Changing a minibinder against the PC4 C-terminal domain protein

The target was the transcriptional coactivator p15 (PC4) C-terminal domain-containing protein from Pancrustacea.

Target sequence: MADKGKRSLDDSDSDSGPDDRNVEQPAKSSGGGAKRFKTSDGDVYFELEKLKRVTVREFRNKIYVDIREFYEKDGKMLPGKKGIALNTSGWSKLKNLIDDVDEEIQKMA

Starting binder: SEEEDAVDILLYELARYYKAVIPFLGKKAKKTKKRYKKVIRKVEKLQEKVKHADEKEKKKLYQIMINILEKAIDELIALQ

Backbone model:
């Protein structure tokens, strides 16, 4: 299909103004794509491991990326103490470092 | 500034723990909600003071806000 528009749904926080990341979520077309989950509160997250999540959430008109360990208590998933929250500037800086981090890993191999 | 961002990130984290714990608290929920709101109002007042402070006073105000928020986060984690 030549017009495979990406379908991206980041509509879990509808209070966004002119800077809304109303990004059309890509359709799940293969098993290679990351699976998106939504909480009952509408937050979007990705699983790194069974008990580790990357959550994207708007709070007070700013977007945060929260990389965090979770634990299960009484059938509920709760945020653990181990983790870090980044604003969008911090996330951008991390993205720009990814290849350099990969290079350091390979040097140690 | 890095201090302003640090305070905003701590506010986000505080809210996340609050939201996660409040459904579990039963009769403690009302007291915890009042405490949470009080912390938020206090930090917001200090953020407003920062707008009119010199650089030395700004650093002092930010450290106060960070201490308040870190203590409040620890309190919420203890309730989980």

Every structure and binding change described here was computed, and none was measured.

We began with D5Y+I9V in the binder's first helix, where D5 grazed target N87 and I9 rested on target Y64 and A85. Predicted binding weakened greatly relative to the start. The binder could not be placed reliably, so no contacts explained the drop, and the starting design stayed.

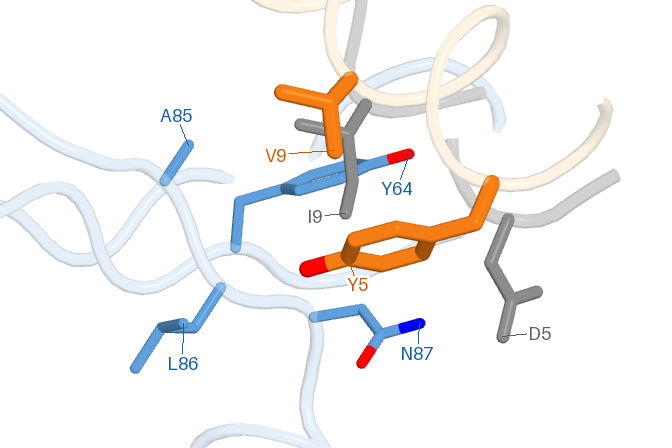
I9V and D5Y near target Y64, A85 and N87, with old side chains gray, new ones orange and target residues blue. The close-ups each come from a single predicted structure, whose polar contacts are dashed; the text counts only contacts that most of the models share.

Next came I9W+L11F+K19N. Near I9, binder L11 brushed target F59 and R60, while K19 formed a salt bridge with target D41. The complex was predicted to form less readily. W9 kept only target A85, F11 lay against F59 and R60, and N19 found no steady partner. Binder R16 also lost contacts, so the disturbance may have spread.

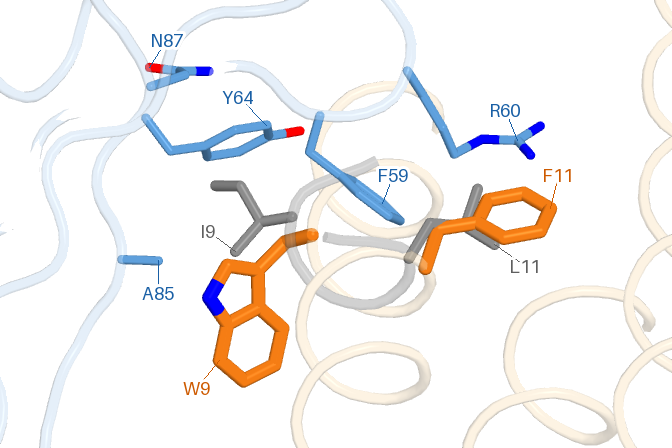
I9W and L11F beside target F59, R60, Y64 and A85.

I9F+Y12L+A20Y included binder Y12, which nestled among target R57, F59, Y64, D66 and A85 and hydrogen-bonded to D66, and A20, which touched target P79. Predicted binding deteriorated. L12 reached only F59 and Y64, the binder shifted, and its E13 lost a salt bridge to target R68. Leucine, lacking tyrosine's ring and hydroxyl, plausibly contributed.

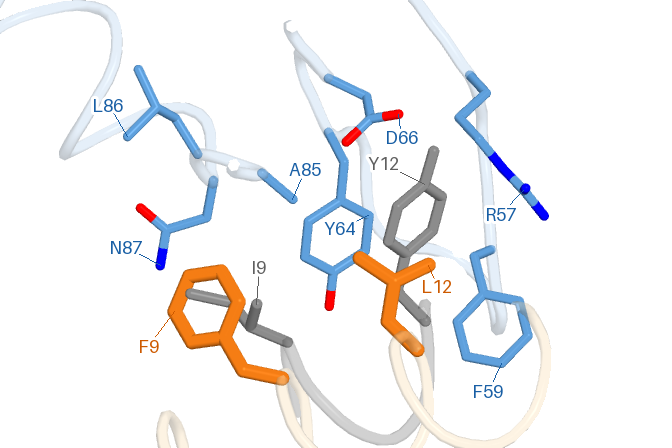
Y12L and I9F among target R57, F59, Y64, D66 and A85.

I9M+R16Y+K19H changed I9 and K19 along with R16, which bonded to target T55 and D66 but sat near the positive R57 and R68. Predicted binding was essentially unchanged. M9 kept target Y64, Y16 lay against R57, D66 and P79, and H19 had no lasting contact. The lost salt bridges were perhaps dispensable, or offset by reduced repulsion.

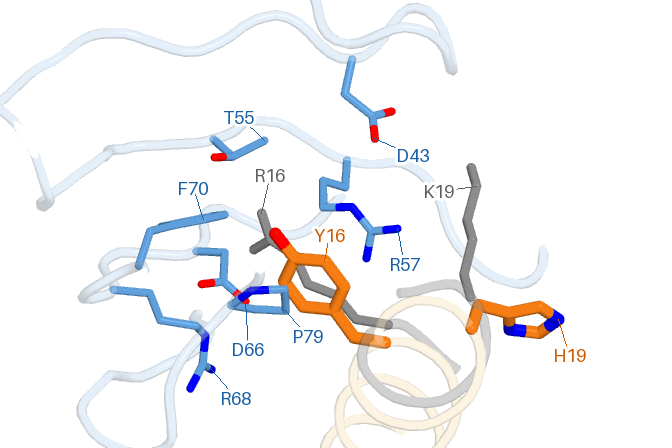
R16Y and K19H near target T55, R57, D66 and P79.

I9W+A20Y put large rings where the binder had touched target Y64, A85 and P79. The modelled complex formed less readily. W9 only skimmed its neighbors, Y20 met target Y71, G80 and K81, and the binder moved. The added bulk may not have fitted the original arrangement.

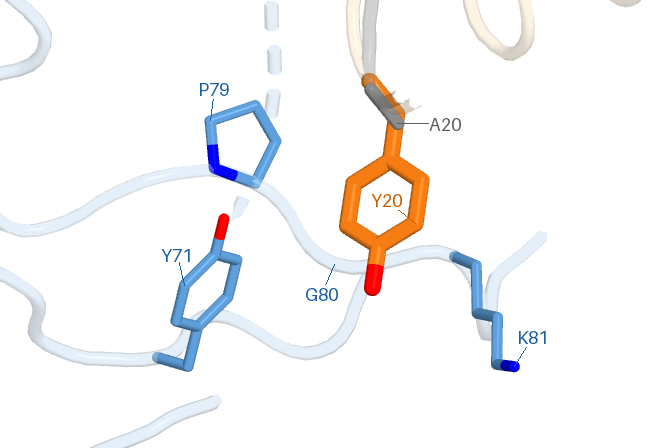
A20Y near target Y71, P79, G80 and K81, with the old binder laid onto the new pose.

I9R+E44D+Q47K extended to the second helix, where binder E44 paired with target R60 and Q47 had no steady contact. Predicted binding remained comparable. D44 preserved the salt bridge, K47 stayed free, and R9 hardly touched target Y64 and A85, suggesting that close packing at position 9 was not essential.

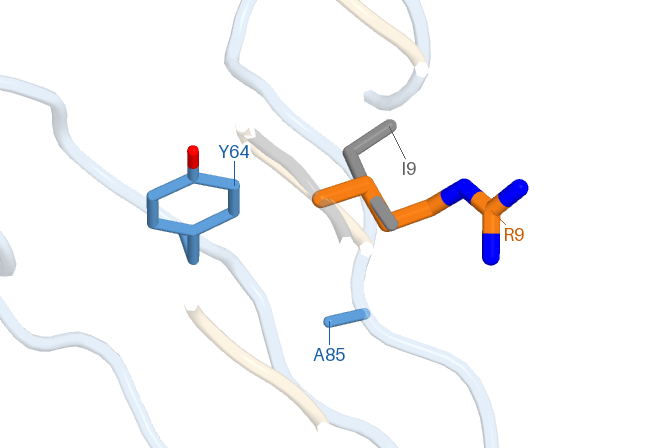
I9R beside target Y64 and A85, with the old binder overlaid on the new pose.

D5N+Q80L changed both ends of the binder. D5 lay lightly against target N87, while Q80 hydrogen-bonded to target Y71, K73 and the P79 backbone. Predicted binding weakened. N5 behaved like D5, but L80 kept only its backbone bond to K73, so losing the glutamine's amide was the likelier cause.

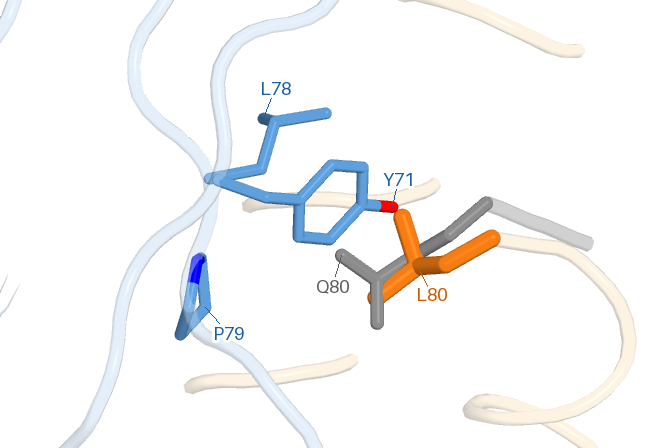
Q80L beside target Y71, L78 and P79.

I9M+E13Q+K19Q altered I9 and neutralized E13 and K19, the partners of target R68 and D41. The complex was expected to form less readily. M9 spread onto target L86 and N87 and Q19 hydrogen-bonded to R57, but Q13 scarcely reached R68. Since I9M and a K19 replacement had been tolerated together, suspicion fell on E13Q.

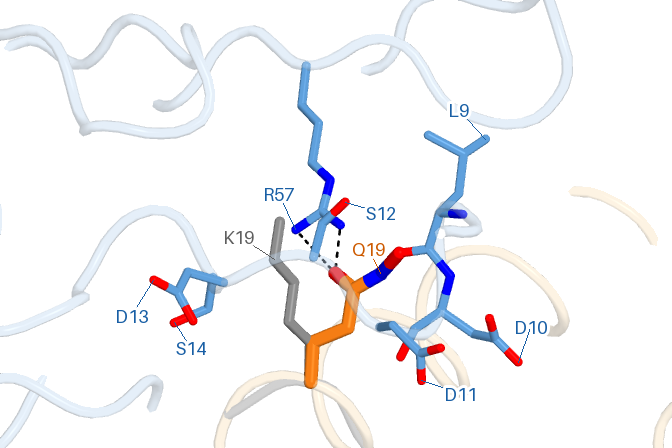
K19Q near target R57 and the target stretch L9 to S14, with the old binder laid onto the new pose.

D5Q+K19Y+E44I replaced the lightly engaged D5 and the binder's partners for target D41 and R60. Computed binding deteriorated. Q5 gained a hydrogen bond to target N87, but Y19 held nothing steadily and I44 only grazed R60. The new bond probably could not repay the lost charge pairs.

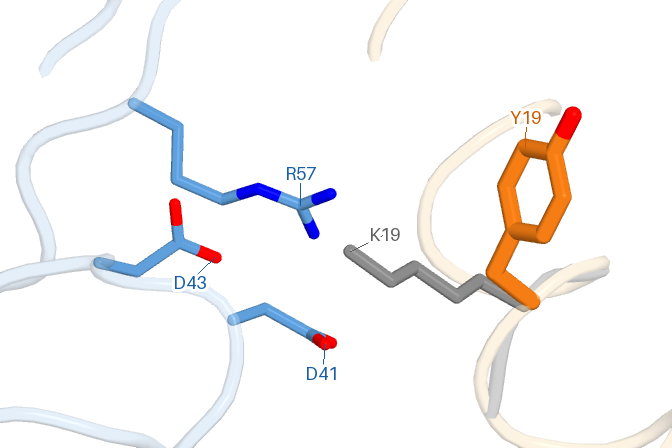
K19Y near target D41, D43 and R57.

D8M+I9F+E13I enlarged I9 and put hydrophobic side chains in place of D8 and E13, which paired with target K62 and R68. Predicted binding weakened sharply relative to the start, still the best design so far. No dependable placement emerged, so blaming the loss of acids facing a basic surface was only an inference.

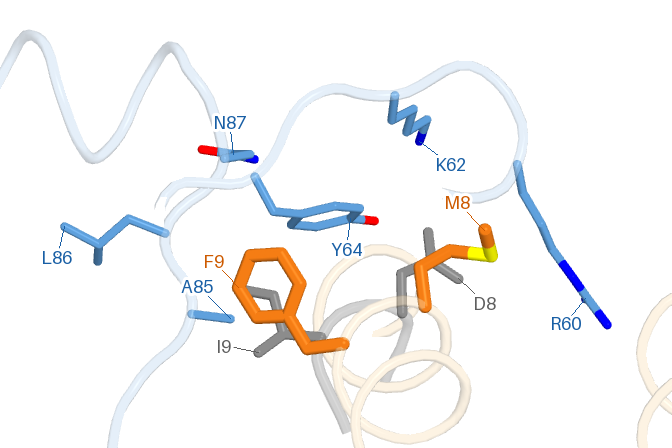
I9F and D8M near target K62, Y64 and A85.

In P23D+I77L, binder P23 had brushed target K76, and I77 in the third helix had leaned on target K81. The complex was predicted to form more readily, and both changes were carried forward. D23 made a backbone hydrogen bond to K76, despite lying near the negative target D41, and L77 kept K81. Binder F24 gained target K73 and D74. Removing proline may have let the helix settle, though neither change was tested alone.

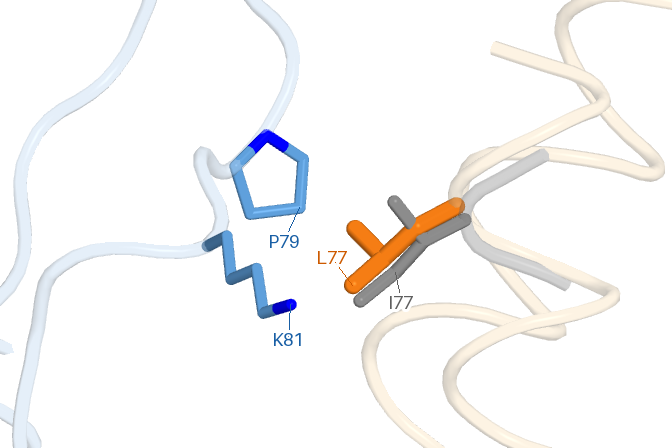
I77L beside target P79 and K81.

On that design, Y12M+Y17Q+E44W replaced the well-surrounded Y12, the partner of target R60, and Y17, which hydrogen-bonded to target R68 and the G80 backbone while covering P79. Predicted binding deteriorated severely. M12 lost target D66 and A85, Q17 bonded only to the P79 backbone, and W44 had no stable contact. Both packing and polar anchoring had apparently suffered.

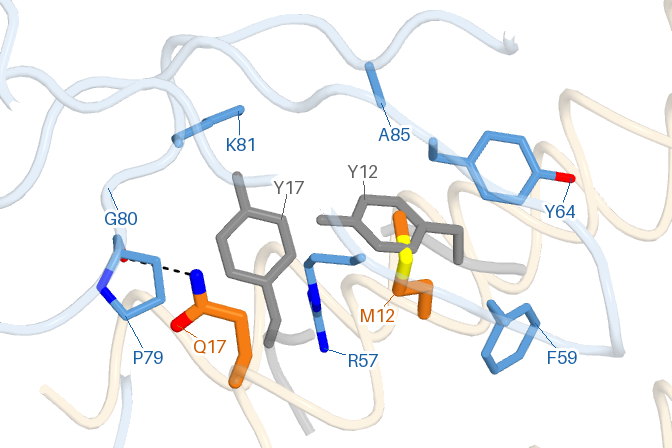
Y12M and Y17Q among target R57, F59, Y64, P79 and G80.

A15G+D74L changed binder A15, which sat against target F59, and the binder's own D74, which paired with target K81. Predicted binding weakened relative to the best design so far. G15 hardly reached F59, and L74 lost the salt bridge. Either loss could have mattered, as could glycine's tendency to loosen helices.

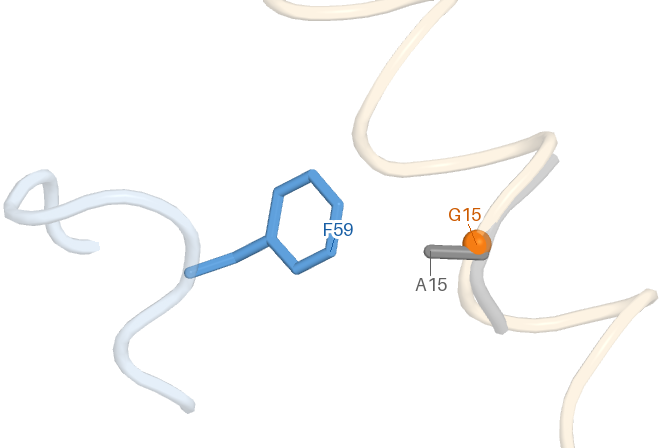
A15G beside target F59.

I9L+Y12V returned to the binder residues that shared target Y64 and A85. The modelled complex formed far less readily. L9 kept its contacts and added target L86, whereas V12 lost R57, D66 and A85. Valine, short and poorly suited to helices, was the more likely culprit.

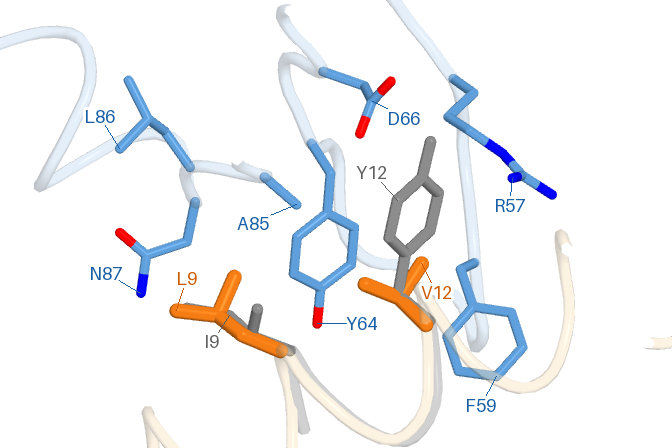
Y12V and I9L among target R57, F59, Y64, D66 and L86.

K19E+F24T+E44K changed K19, now only grazing target D41, F24, which lay on target K73 and D74, and E44, still paired with target R60. Predicted binding deteriorated. E19 and binder D23 gained salt bridges to target R57 and K76, but T24 kept only K73 and K44 disengaged. Losing the ring and the R60 pairing may have outweighed those gains.

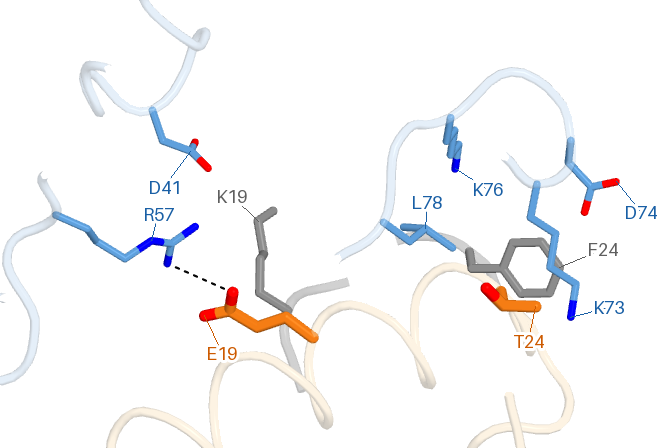
F24T and K19E near target D41, R57, K73, D74 and K76.

Then came R16M+Q47E+Q63L. By this stage binder R16 merely sat near the like-charged target R57, Q47 brushed target R60, and Q63 had no steady contact. Predicted binding improved relative to the best design so far, and all three changes were kept. M16 settled against target R68 and P79, E47 took over R60 from binder E44, and Y12 gained a hydrogen bond to target R57. L63 stayed unengaged. Trading repulsion for packing plausibly helped, but the credit could not be divided.

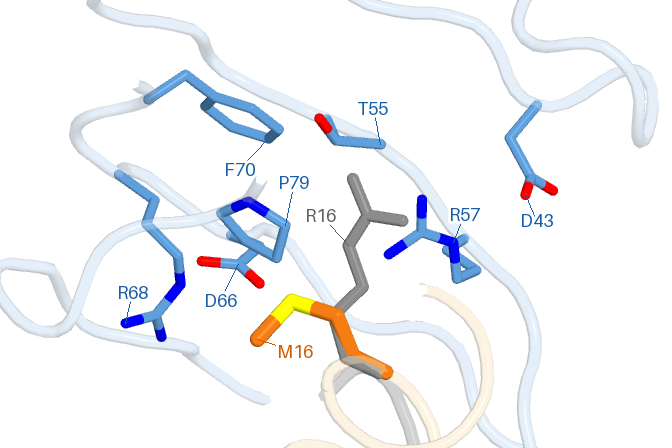
R16M among target R57, D66, R68 and P79.

Y12R+F24E put charges in place of two rings, with Y12 now bonded to target R57 and D66 and F24 resting on target K73, D74 and L78. The complex was predicted to form far less readily. R12 touched only target Y64, E24 held nothing, and the binder shifted. Charged side chains apparently could not replace those broad aromatic surfaces.

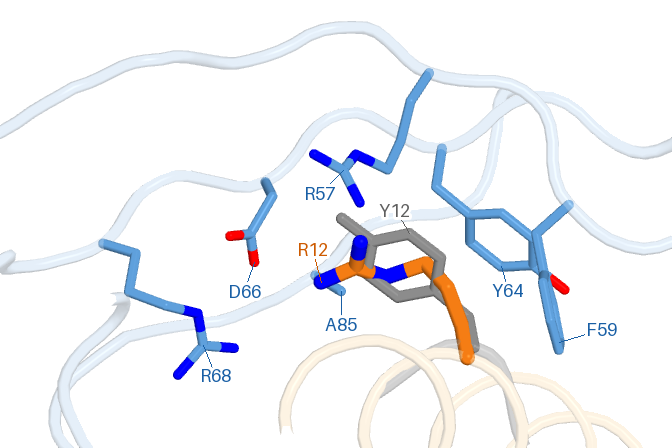
Y12R among target R57, F59, Y64, D66 and R68.

Y12Q+M16L+F24P changed the same rings plus M16, which lay on target R68 and P79. Predicted binding deteriorated. Q12 retained target F59, Y64 and the hydrogen bond to R57, L16 touched R57 and P79, and P24 only skimmed K76. Binder D23 lost its backbone bond. Reduced packing probably hurt, with glutamine perhaps preserving part of tyrosine's role.

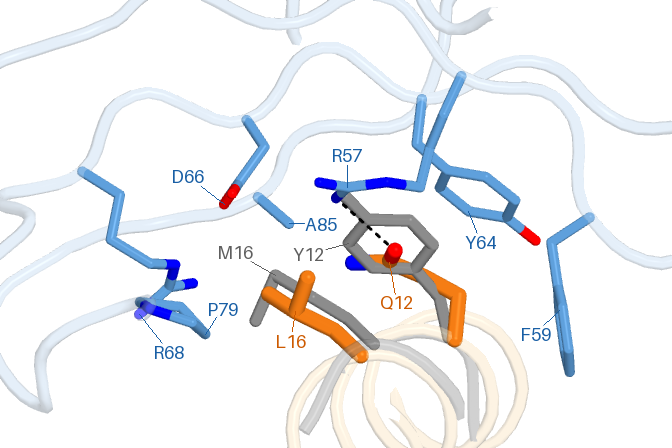
Y12Q and M16L near target R57, F59, Y64, R68 and P79.

K37R+E75A changed residues in the binder's second and third helices, neither in steady contact with the target. Predicted binding remained comparable, and the variant was not kept. The new side chains made no lasting contact either, which likely explained the indifference.

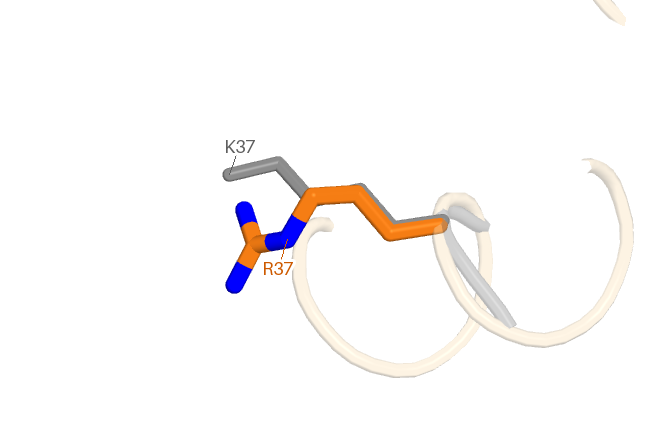
K37R, with no target residue close enough to be drawn.

The best design overall carried R16M+P23D+Q47E+Q63L+I77L. It was predicted to bind far better than the start, with a confidently modelled interface.

Final binder: SEEEDAVDILLYELAMYYKAVIDFLGKKAKKTKKRYKKVIRKVEKLEEKVKHADEKEKKKLYLIMINILEKAIDELLALQ

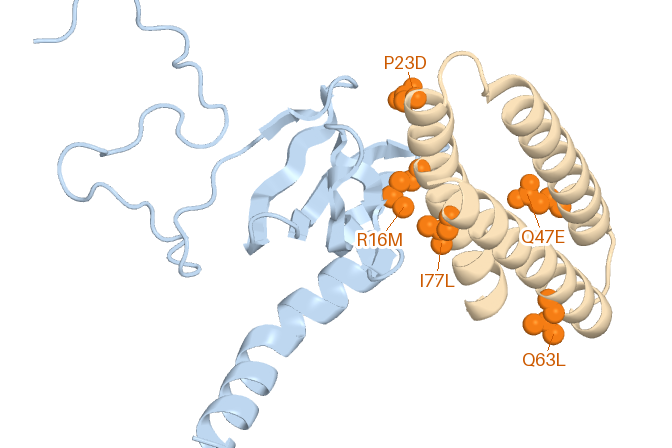
The whole final complex, with the target pale blue, the binder pale orange and side chains that differ from the start as orange spheres.

So what did this target want? The predictions favored a first helix laid across the target's strands, with tyrosine at binder position 12 to cover target F59 and Y64 and hydrogen-bond to R57 and D66. Every variant replacing it fared worse, although each carried other changes. They also favored keeping binder Y17 against target R68, P79 and G80, an aromatic ring at 24, and small alanines at 15 and 20. Uncharged methionine at 16 and aspartate in place of proline at 23 each belonged to a favored combination.

Around that core, the predictions favored acids facing the target's bases: binder D8 for K62, E13 for R68, D74 for K81, and an acid at 44 or 47 for R60. Glutamine at binder position 80 supplied hydrogen bonds at the chain's end, while position 9 appeared more permissive. The changes to avoid, by these predictions, were removing the aromatic anchors, neutralizing or reversing those acids, and crowding positions 9 and 20 with large rings.